# An antibody against the N-terminal face of YoeB

The surface this antibody covers runs from the target's N-terminal methionine along a short strand and across two helices, with a later strand at its edge. It offers a small nonpolar patch beside several charged side chains. The target is the toxin YoeB from the Parcubacteria group, and the binder is an Fv, the paired variable domains of a heavy chain (HC) and a light chain (LC).

Target sequence: MYTLSPTRRYVDAAKKFNEKTKEKLKAQHELLAENPFHPSLRTKPLKGKLRGIFSFRIGRDRRGLFAINTQDKIIELLRLDWRSRIYQ

Starting design: VH: QVQLVQSGAEVKKPGASVKVSCKASGYTSTERYINWVRQAPGQGLEWMGLINTGNGKTNYAQKLQGRVTMTTDTSTSTAYMELRSLRSDDTAVYYCARSTKVGVFDYWGQGTLVTVSS VL: DIQMTQSPSSLSASVGDRVTITCKASQNIRSVLGWYQQKPGKAPKRLIYSAFFLLSGVPSRFSGSGSGTEFTLTISNLQPEDFATYYCQQNLKPPYTFGQGTKLEIK

Structure prediction before any mutation:
């Protein structure tokens, strides 16, 4: 299992979610800790300058970015945003 | 909803051993770790160790190394913690807890009082 | 082992107050910290994971902050049900040590 370690940017974005989206995020955090490639996360590896980073889905319209430190078993939670903005 | 039900209170003499059980009932979660935590009267929480229910691997607090054994029986969904060579300062309430490593879900047993007195 | 030190050890406050409880780690634990509430005769209940995120059913008057070695739990607009003992726990690596606790009493 993985330890989740959020950045300040991730936390600040999460605070802006309404309660329904926060509950969805909480469910996704449980899946990330168990298996960052669980099908319900819809995890995708990113390319280009975001190489080595993954995205996961929160509901239909939100995405999160994370990196995996396999040596220490840590998932670094990097960003949360609307799917249209997350890669900017 | 997951519930963890522990075995009843025990009174032991110094030098004896105790084995506390922790049975999961109802709706089960996906996490695979059972932690054991104890609390002496009027004192704080002390992490004792954990067991991975999938492969039986354990990690014990160094203070208890050599005196504690944690096991599971997957057929009955029950975890066990055995503490040997009991001393009076082992008097405590013993809790089992089931959670992910980061604690996104936490399910705790009701606690088991173990009293060690001469 | 990572030592967790809480302050204060005890605290008196009134309903409606804002209180802050501090937890210090002996080494960098990133943001991998949990906060627990325990009432007499009951098992602990986790309130916060990863220093910041509330578990389901935990009122929004609870908040966590901090990273690295210093962390705070803030309780705003204290309610009668908030008078309890609070513990922090580092979840980065075993042994998953707890702070010694902070008892919050009604004034």
């Amino acid at each position: 299992m993985y330890t989740l370690s959020p950045t300040r940017r991730y936390v600040d974005a999460a605070k802006k979610f309404n309660e329904k989206t926060k509950e969805k995020l909480k469910a996704q955090h449980e899946l990330l800790a168990e298996n960052p490639f669980h099908p319900s996360l819809r995890t995708k590896p990113l390319k280009g300058k975001l190489r080595g980073i993954f995205s996961f889905r929160i509901g239909r319209d939100r995405r999160g970015l994370f990196a995996i430190n396999t040596q220490d078993k840590i998932i670094e939670l990097l960003r949360l945003d609307w799917r249209s903005r997350i890669y900017q | 909803q997951v519930q963890l039900v522990q075995s009843g209170a025990e009174v032991k003499k110094p030098g004896a051993s105790v084995k506390v059980s922790c049975k999961a009932s109802g709706y089960t979660s996906t996490e695979r770790y059972i932690n054991w935590v104890r609390q002496a009267p009027g004192q704080g929480l002390e992490w004792m160790g954990l067991i991975n229910t999938g492969n039986g691997k354990t990690n014990y607090a160094q203070k208890l190394q050599g005196r504690v054994t944690m096991t599971t029986d997957t057929s009955t969904s029950t975890a066990y913690m055995e503490l040997r060579s009991l001393r009076s300062d082992d008097t405590a309430v013993y809790y089992c807890a089931r959670s992910t490593k980061v604690g996104v879900f936490d399910y705790w047993g009701q606690g088991t009082l173990v009293t060690v007195s001469s | 082992d990572i030592q967790m030190t809480q302050s204060p050890s005890s605290l008196s406050a009134s309903v409606g107050d804002r209180v802050t409880i501090t937890c210090k780690a002996s080494q960098n634990i990133r943001s991998v910290l949990g906060w627990y509430q325990q009432k007499p005769g009951k098992a602990p209940k986790r309130l916060i994971y990863s220093a910041f995120f509330l578990l389901s059913g935990v009122p929004s008057r609870f908040s966590g902050s901090g990273s690295g070695t210093e962390f705070t739990l803030t309780i705003s607009n204290l309610q009668p049900e908030d008078f309890a003992t609070y513990y922090c726990q580092q979840n980065l690596k075993p042994p998953y040590t707890f702070g010694q606790g902070t008892k919050l009493e009604i004034k």

Every structure here is modelled, and each effect on binding reflects how a prediction model judges the interface, not a measurement. Residues are numbered sequentially along each chain, not by an antibody scheme; those marked HC or LC belong to the binder, the rest to the target. Each design is made from and compared with the reference, the best design so far.

## The light chain and the Pro6 patch

The first design puts glycine in place of LC Phe53, whose ring in CDR-L2 rests against target Pro6, Tyr10 and His29. The modelled interface deteriorates, and the starting design stays the reference. The model cannot place the variant reliably, so there are no new contacts to read. Glycine has no side chain and probably leaves this patch uncovered.

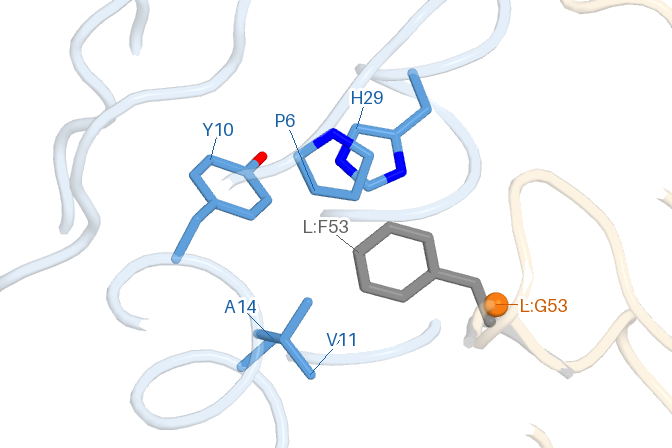
Glycine in place of LC Phe53, overlaid on the reference pose, with the old residue gray, the new one orange, and target Pro6, Tyr10, Val11, Ala14 and His29 blue. Each close-up shows one of several predicted models, with close polar atoms joined by dashes; some don't hold up in repeat predictions, and the text doesn't count them.

Next come glutamine in place of LC Phe53 and valine in place of HC Thr100, a CDR-H3 residue lying against Met1 and Glu30. This design ranks far worse, and its position on the target is uncertain. A polar amide may be a poor substitute for a ring among nonpolar neighbours, though the valine could share the blame.

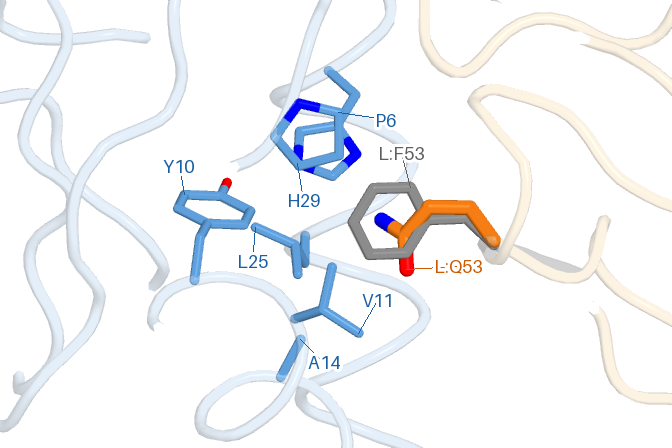
Glutamine in place of LC Phe53, superimposed on the reference pose near target Pro6, Tyr10, Val11 and His29.

Leucine in place of LC Phe53 is paired with asparagine in place of LC Tyr49, a framework residue that leans on His29 and hydrogen-bonds to it. The result is much less likely to bind, by the model, which finds no dependable docking. Removing two aromatic rings from around His29 plausibly strips away its support, but their separate costs are unknown.

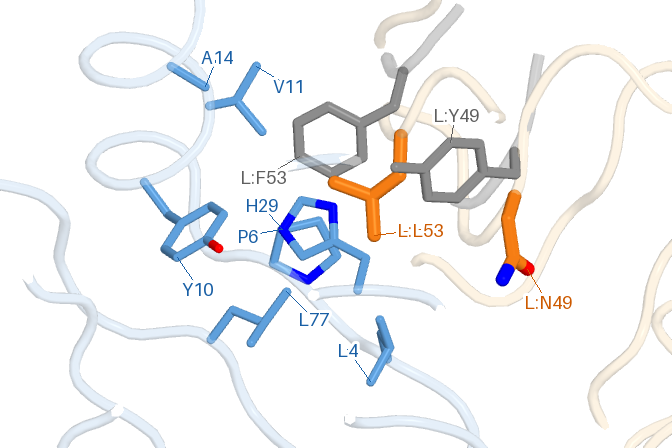
Leucine in place of LC Phe53 and asparagine in place of LC Tyr49, with target Leu4, Pro6, Tyr10 and His29.

## CDR-H3 at the N-terminus

Threonine in place of HC Lys101 shortens a side chain that lies along Met1 and hydrogen-bonds to Thr3. The change is predicted to boost binding, and this design becomes the reference. The threonine only grazes Met1, while HC Val102 loses its contact with Thr3 and LC Tyr49 stops pressing against His29. These contacts do not explain the gain.

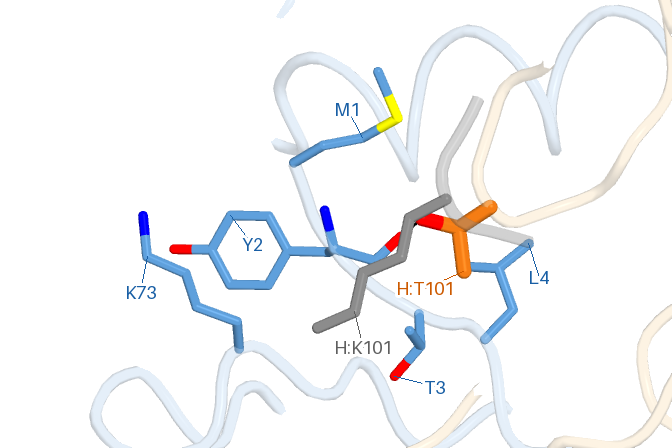
Threonine in place of HC Lys101, beside target Met1, Tyr2, Thr3 and Leu4.

## Across CDR-L1 and CDR-L2

The next design has leucine in place of LC Arg30, which touches Ser5 and Ile74 and forms a salt bridge with Glu76, and threonine in place of LC Phe53 on the Pro6 patch. It is predicted to bind far more weakly, and no trustworthy pose emerges. Leucine cannot make a salt bridge and threonine covers much less surface than phenylalanine, so either change could be responsible.

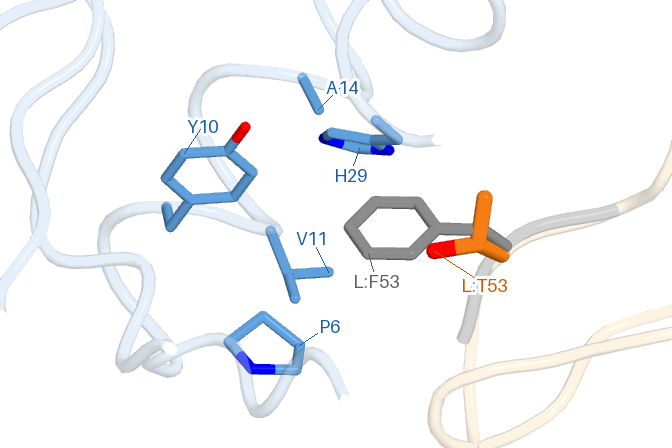
Threonine in place of LC Phe53, overlaid on the reference pose with target Pro6, Tyr10, Val11 and His29.

Tyrosine in place of LC Phe53 adds just a hydroxyl to the ring that meets Pro6, Tyr10 and His29. The modelled interface deteriorates sharply, leaving the binder's placement in doubt. The site may lack room for the hydroxyl, or a partner to hydrogen-bond with it. Together with the glycine result, this suggests a close fit to phenylalanine that aromatic character alone cannot supply.

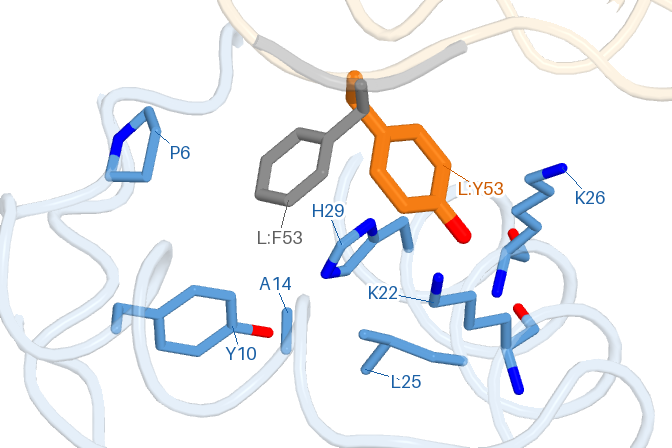
Tyrosine in place of LC Phe53, set onto the reference pose among target Pro6, Tyr10, Leu25, Lys26 and His29.

Threonine in place of LC Ser31, which sits against Pro6, comes with asparagine in place of LC Ser56, which hydrogen-bonds to Glu23. The pair is predicted to diminish binding greatly. The threonine skims Leu4, Ser5 and Pro6, and the asparagine meets Glu23 without the hydrogen bond. LC Tyr49 gains contact with Lys26, but the LC Arg30 salt bridge disappears, as do the contacts of HC Tyr33 with Met1 and LC Ser50 with Pro6. One or both larger side chains may nudge the whole binder out of position.

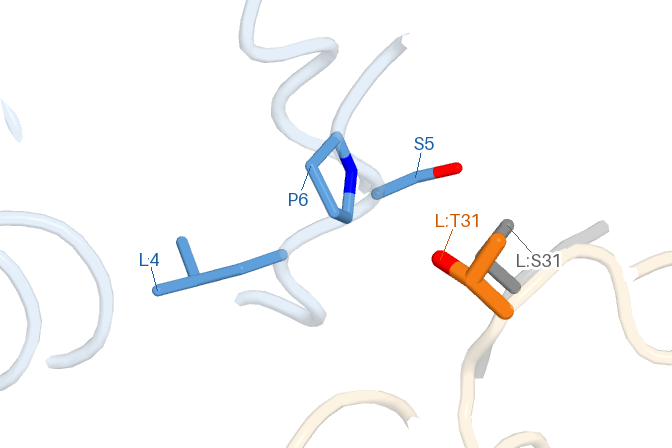
Threonine in place of LC Ser31, next to target Leu4, Ser5 and Pro6.

## Along the Glu30 helix

Alanine in place of HC Val102 trims a side chain that rests on Leu4. The design ranks better and becomes the reference, keeping HC Thr101. The alanine makes only light contact with Leu4 and Ala33, and LC Tyr49 settles back against His29. A smaller residue here may let neighbouring parts of the binder seat more comfortably.

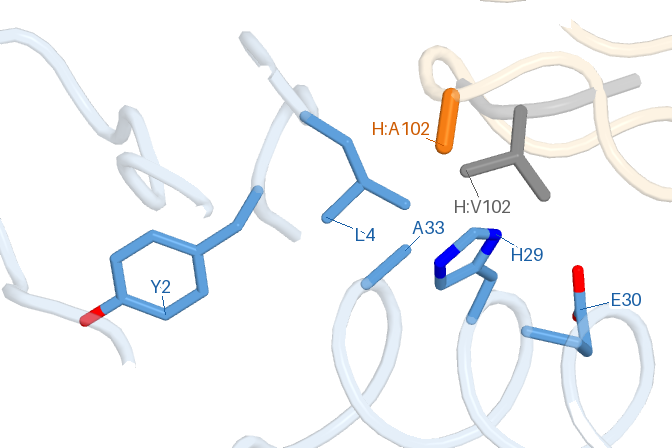
Alanine in place of HC Val102, with target Leu4, His29, Glu30 and Ala33.

Lysine in place of HC Glu31 reverses the charge of a CDR-H1 residue that has no consistent target contact in the reference. Predicted binding is essentially unchanged, and the change is not kept. The lysine just reaches Glu34, but such a glancing encounter between opposite charges probably contributes little.

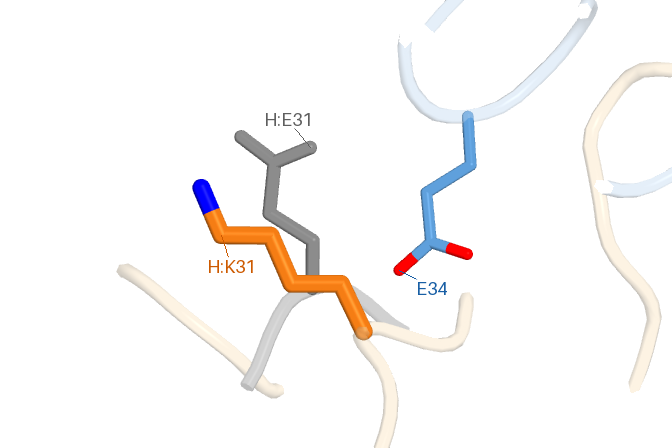
Lysine in place of HC Glu31, near target Glu34.

Serine in place of HC Phe105, which lies against Glu30, is combined with tyrosine in place of LC Arg30, which now touches Ile74 and forms a salt bridge with Asp72. The design ranks about level with the reference, which stays. The binder adopts a different pose, with the tyrosine against Met1 and the serine lacking a stable partner. The tie therefore does not show that either old residue is dispensable in the original pose.

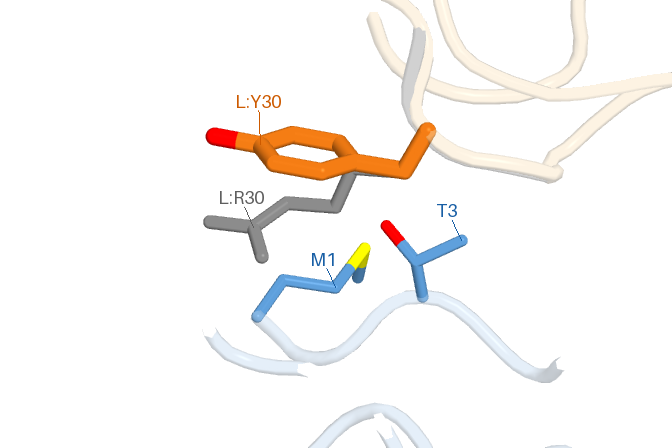
Tyrosine in place of LC Arg30, near target Met1 and Thr3, with the reference binder overlaid on the new pose.

## Around Val11 and Met1

Isoleucine in place of LC Phe52 exchanges a ring spanning Pro6 and Val11 for a branched chain. By the model, this design is far less likely to bind. The isoleucine keeps Val11 but loses Pro6. Both side chains are hydrophobic, so the reach and flat shape of the ring are probably what matter.

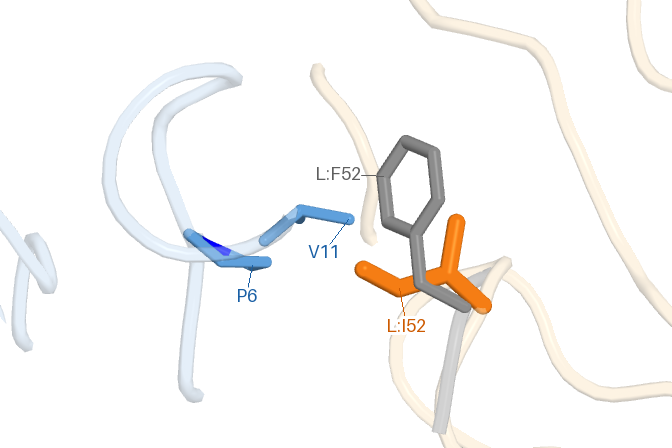
Isoleucine in place of LC Phe52, beside target Pro6 and Val11.

Aspartate in place of HC Thr100 alters a residue that currently touches Met1 and hydrogen-bonds to Glu30. Binding is predicted to weaken. The aspartate holds no lasting contact with the target, perhaps because nearby Glu30 and Glu34 repel its negative charge.

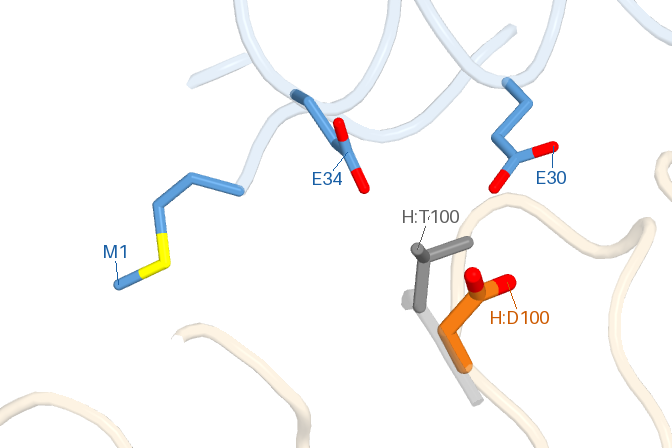
Aspartate in place of HC Thr100, with target Met1, Glu30 and Glu34.

Another design puts aspartate in place of HC Tyr33, whose ring lies against Met1. It ranks far worse. The aspartate fails to engage the target, and a short, charged group is likely a poor partner for methionine's nonpolar side chain, which often sits well against aromatic rings.

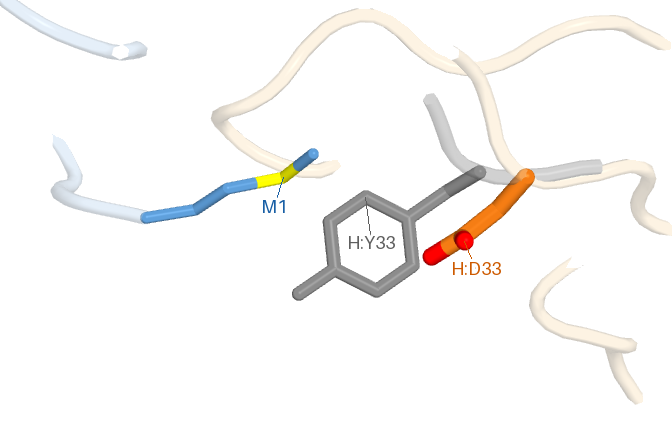
Aspartate in place of HC Tyr33, near target Met1.

## The heavy-chain loops and Glu30

Glycine in place of HC Thr100 accompanies tyrosine in place of HC Phe105. Both old residues contact Glu30, and the threonine also meets Met1. The modelled interface improves, and both changes enter the reference. The glycine only brushes Glu30 and the tyrosine rests against it, while HC Gly103 and HC Val104 gain backbone hydrogen bonds to that glutamate. Glycine's flexibility may help the loop close around the acid, but neither change is tested alone.

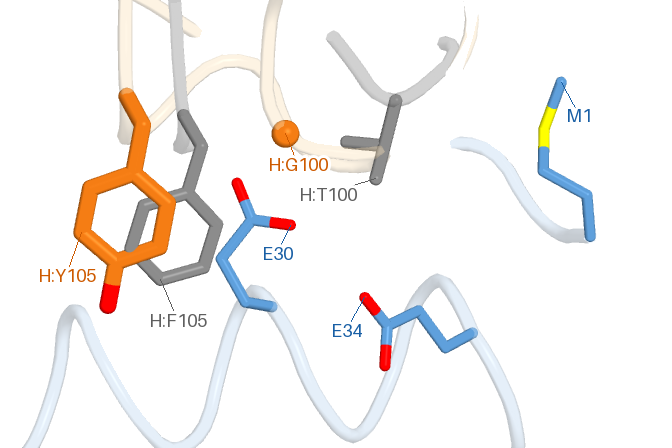
Glycine in place of HC Thr100 and tyrosine in place of HC Phe105, with target Met1, Glu30 and Glu34.

Tyrosine in place of HC Gly54, a CDR-H2 residue with no regular target contact, comes with arginine in place of HC Thr101. That threonine now touches Met1, Ala33 and Glu34 and makes a backbone hydrogen bond to Glu30. The design is predicted to bind more tightly and becomes the reference. The arginine keeps these contacts except Glu34 and adds a hydrogen bond to Thr3, while the tyrosine finds no steady partner. The contact changes thus centre on the arginine, but its effect is not isolated. The Thr3 bond is unlikely to be the whole explanation, since the original lysine also makes it and ranks below threonine.

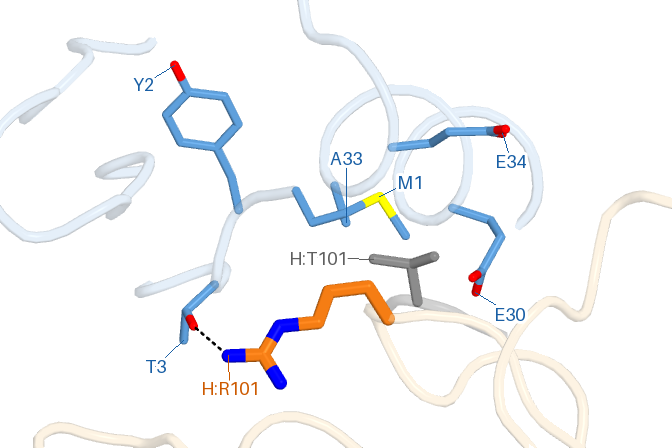
Arginine in place of HC Thr101, among target Met1, Thr3, Glu30, Ala33 and Glu34.

## CDR-L2 between Pro6 and Lys26

Leucine in place of LC Phe53 is now paired with isoleucine in place of LC Leu54. In the reference, the ring contacts Pro6, Tyr10, Val11 and His29, and the backbone of LC Leu54 hydrogen-bonds to Lys26. Predicted binding falls steeply, so the reference stands. The model again settles on no reliable pose. Loss of the ring would fit the earlier results, though a branch close to the backbone at LC position 54 could also disturb the loop.

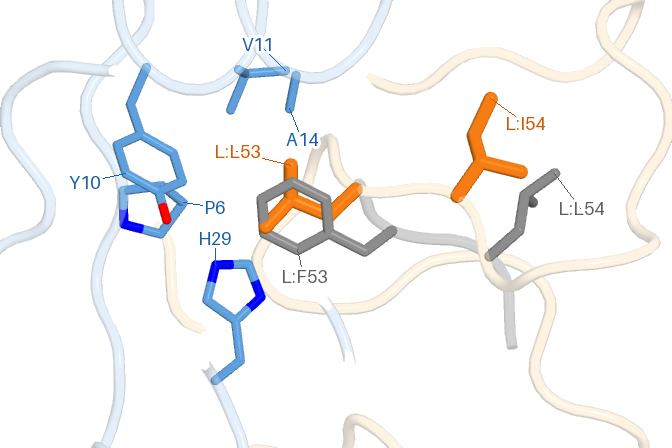
Leucine in place of LC Phe53 and isoleucine in place of LC Leu54, with target Pro6, Tyr10, Val11 and His29.

## The whole interface

The best design overall carries HC Tyr54, HC Gly100, HC Arg101, HC Ala102 and HC Tyr105, with the light chain unchanged. It ranks far better than the start, and its interface is predicted with confidence.

Final design: VH: QVQLVQSGAEVKKPGASVKVSCKASGYTSTERYINWVRQAPGQGLEWMGLINTYNGKTNYAQKLQGRVTMTTDTSTSTAYMELRSLRSDDTAVYYCARSGRAGVYDYWGQGTLVTVSS VL: DIQMTQSPSSLSASVGDRVTITCKASQNIRSVLGWYQQKPGKAPKRLIYSAFFLLSGVPSRFSGSGSGTEFTLTISNLQPEDFATYYCQQNLKPPYTFGQGTKLEIK

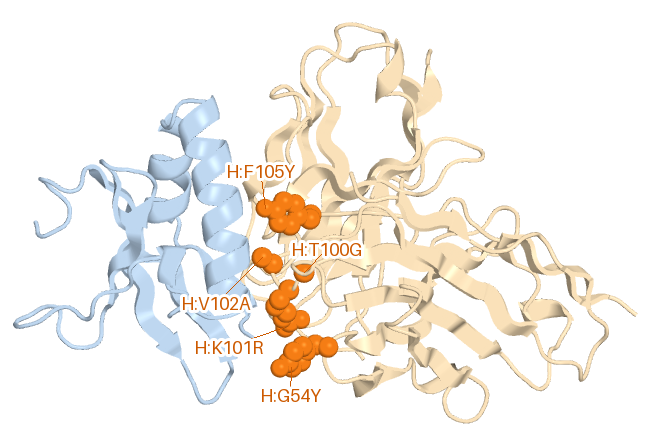
The final complex, with the target pale blue, the binder pale orange and the side chains that differ from the start as orange spheres.

The predictions favor aromatic rings on this target's nonpolar surfaces: LC Phe52 over Pro6 and Val11, LC Phe53 over those residues plus Tyr10 and His29, and HC Tyr33 against Met1. Single changes support all three. They also favor keeping LC Tyr49 at His29 and the small LC Ser31 and LC Ser56 at Pro6 and Glu23, though that evidence comes from paired changes.

In CDR-H3, the model prefers a loop whose backbone hydrogen-bonds to Glu30, with a small alanine at HC 102. Glycine at HC 100, arginine at HC 101 reaching Met1 and Thr3, and tyrosine at HC 105 all suit this arrangement, each supported only as part of a pair. The predictions argue against aspartate at HC 33 or HC 100, and against replacing either CDR-L2 phenylalanine, even with something as similar as tyrosine at LC 53.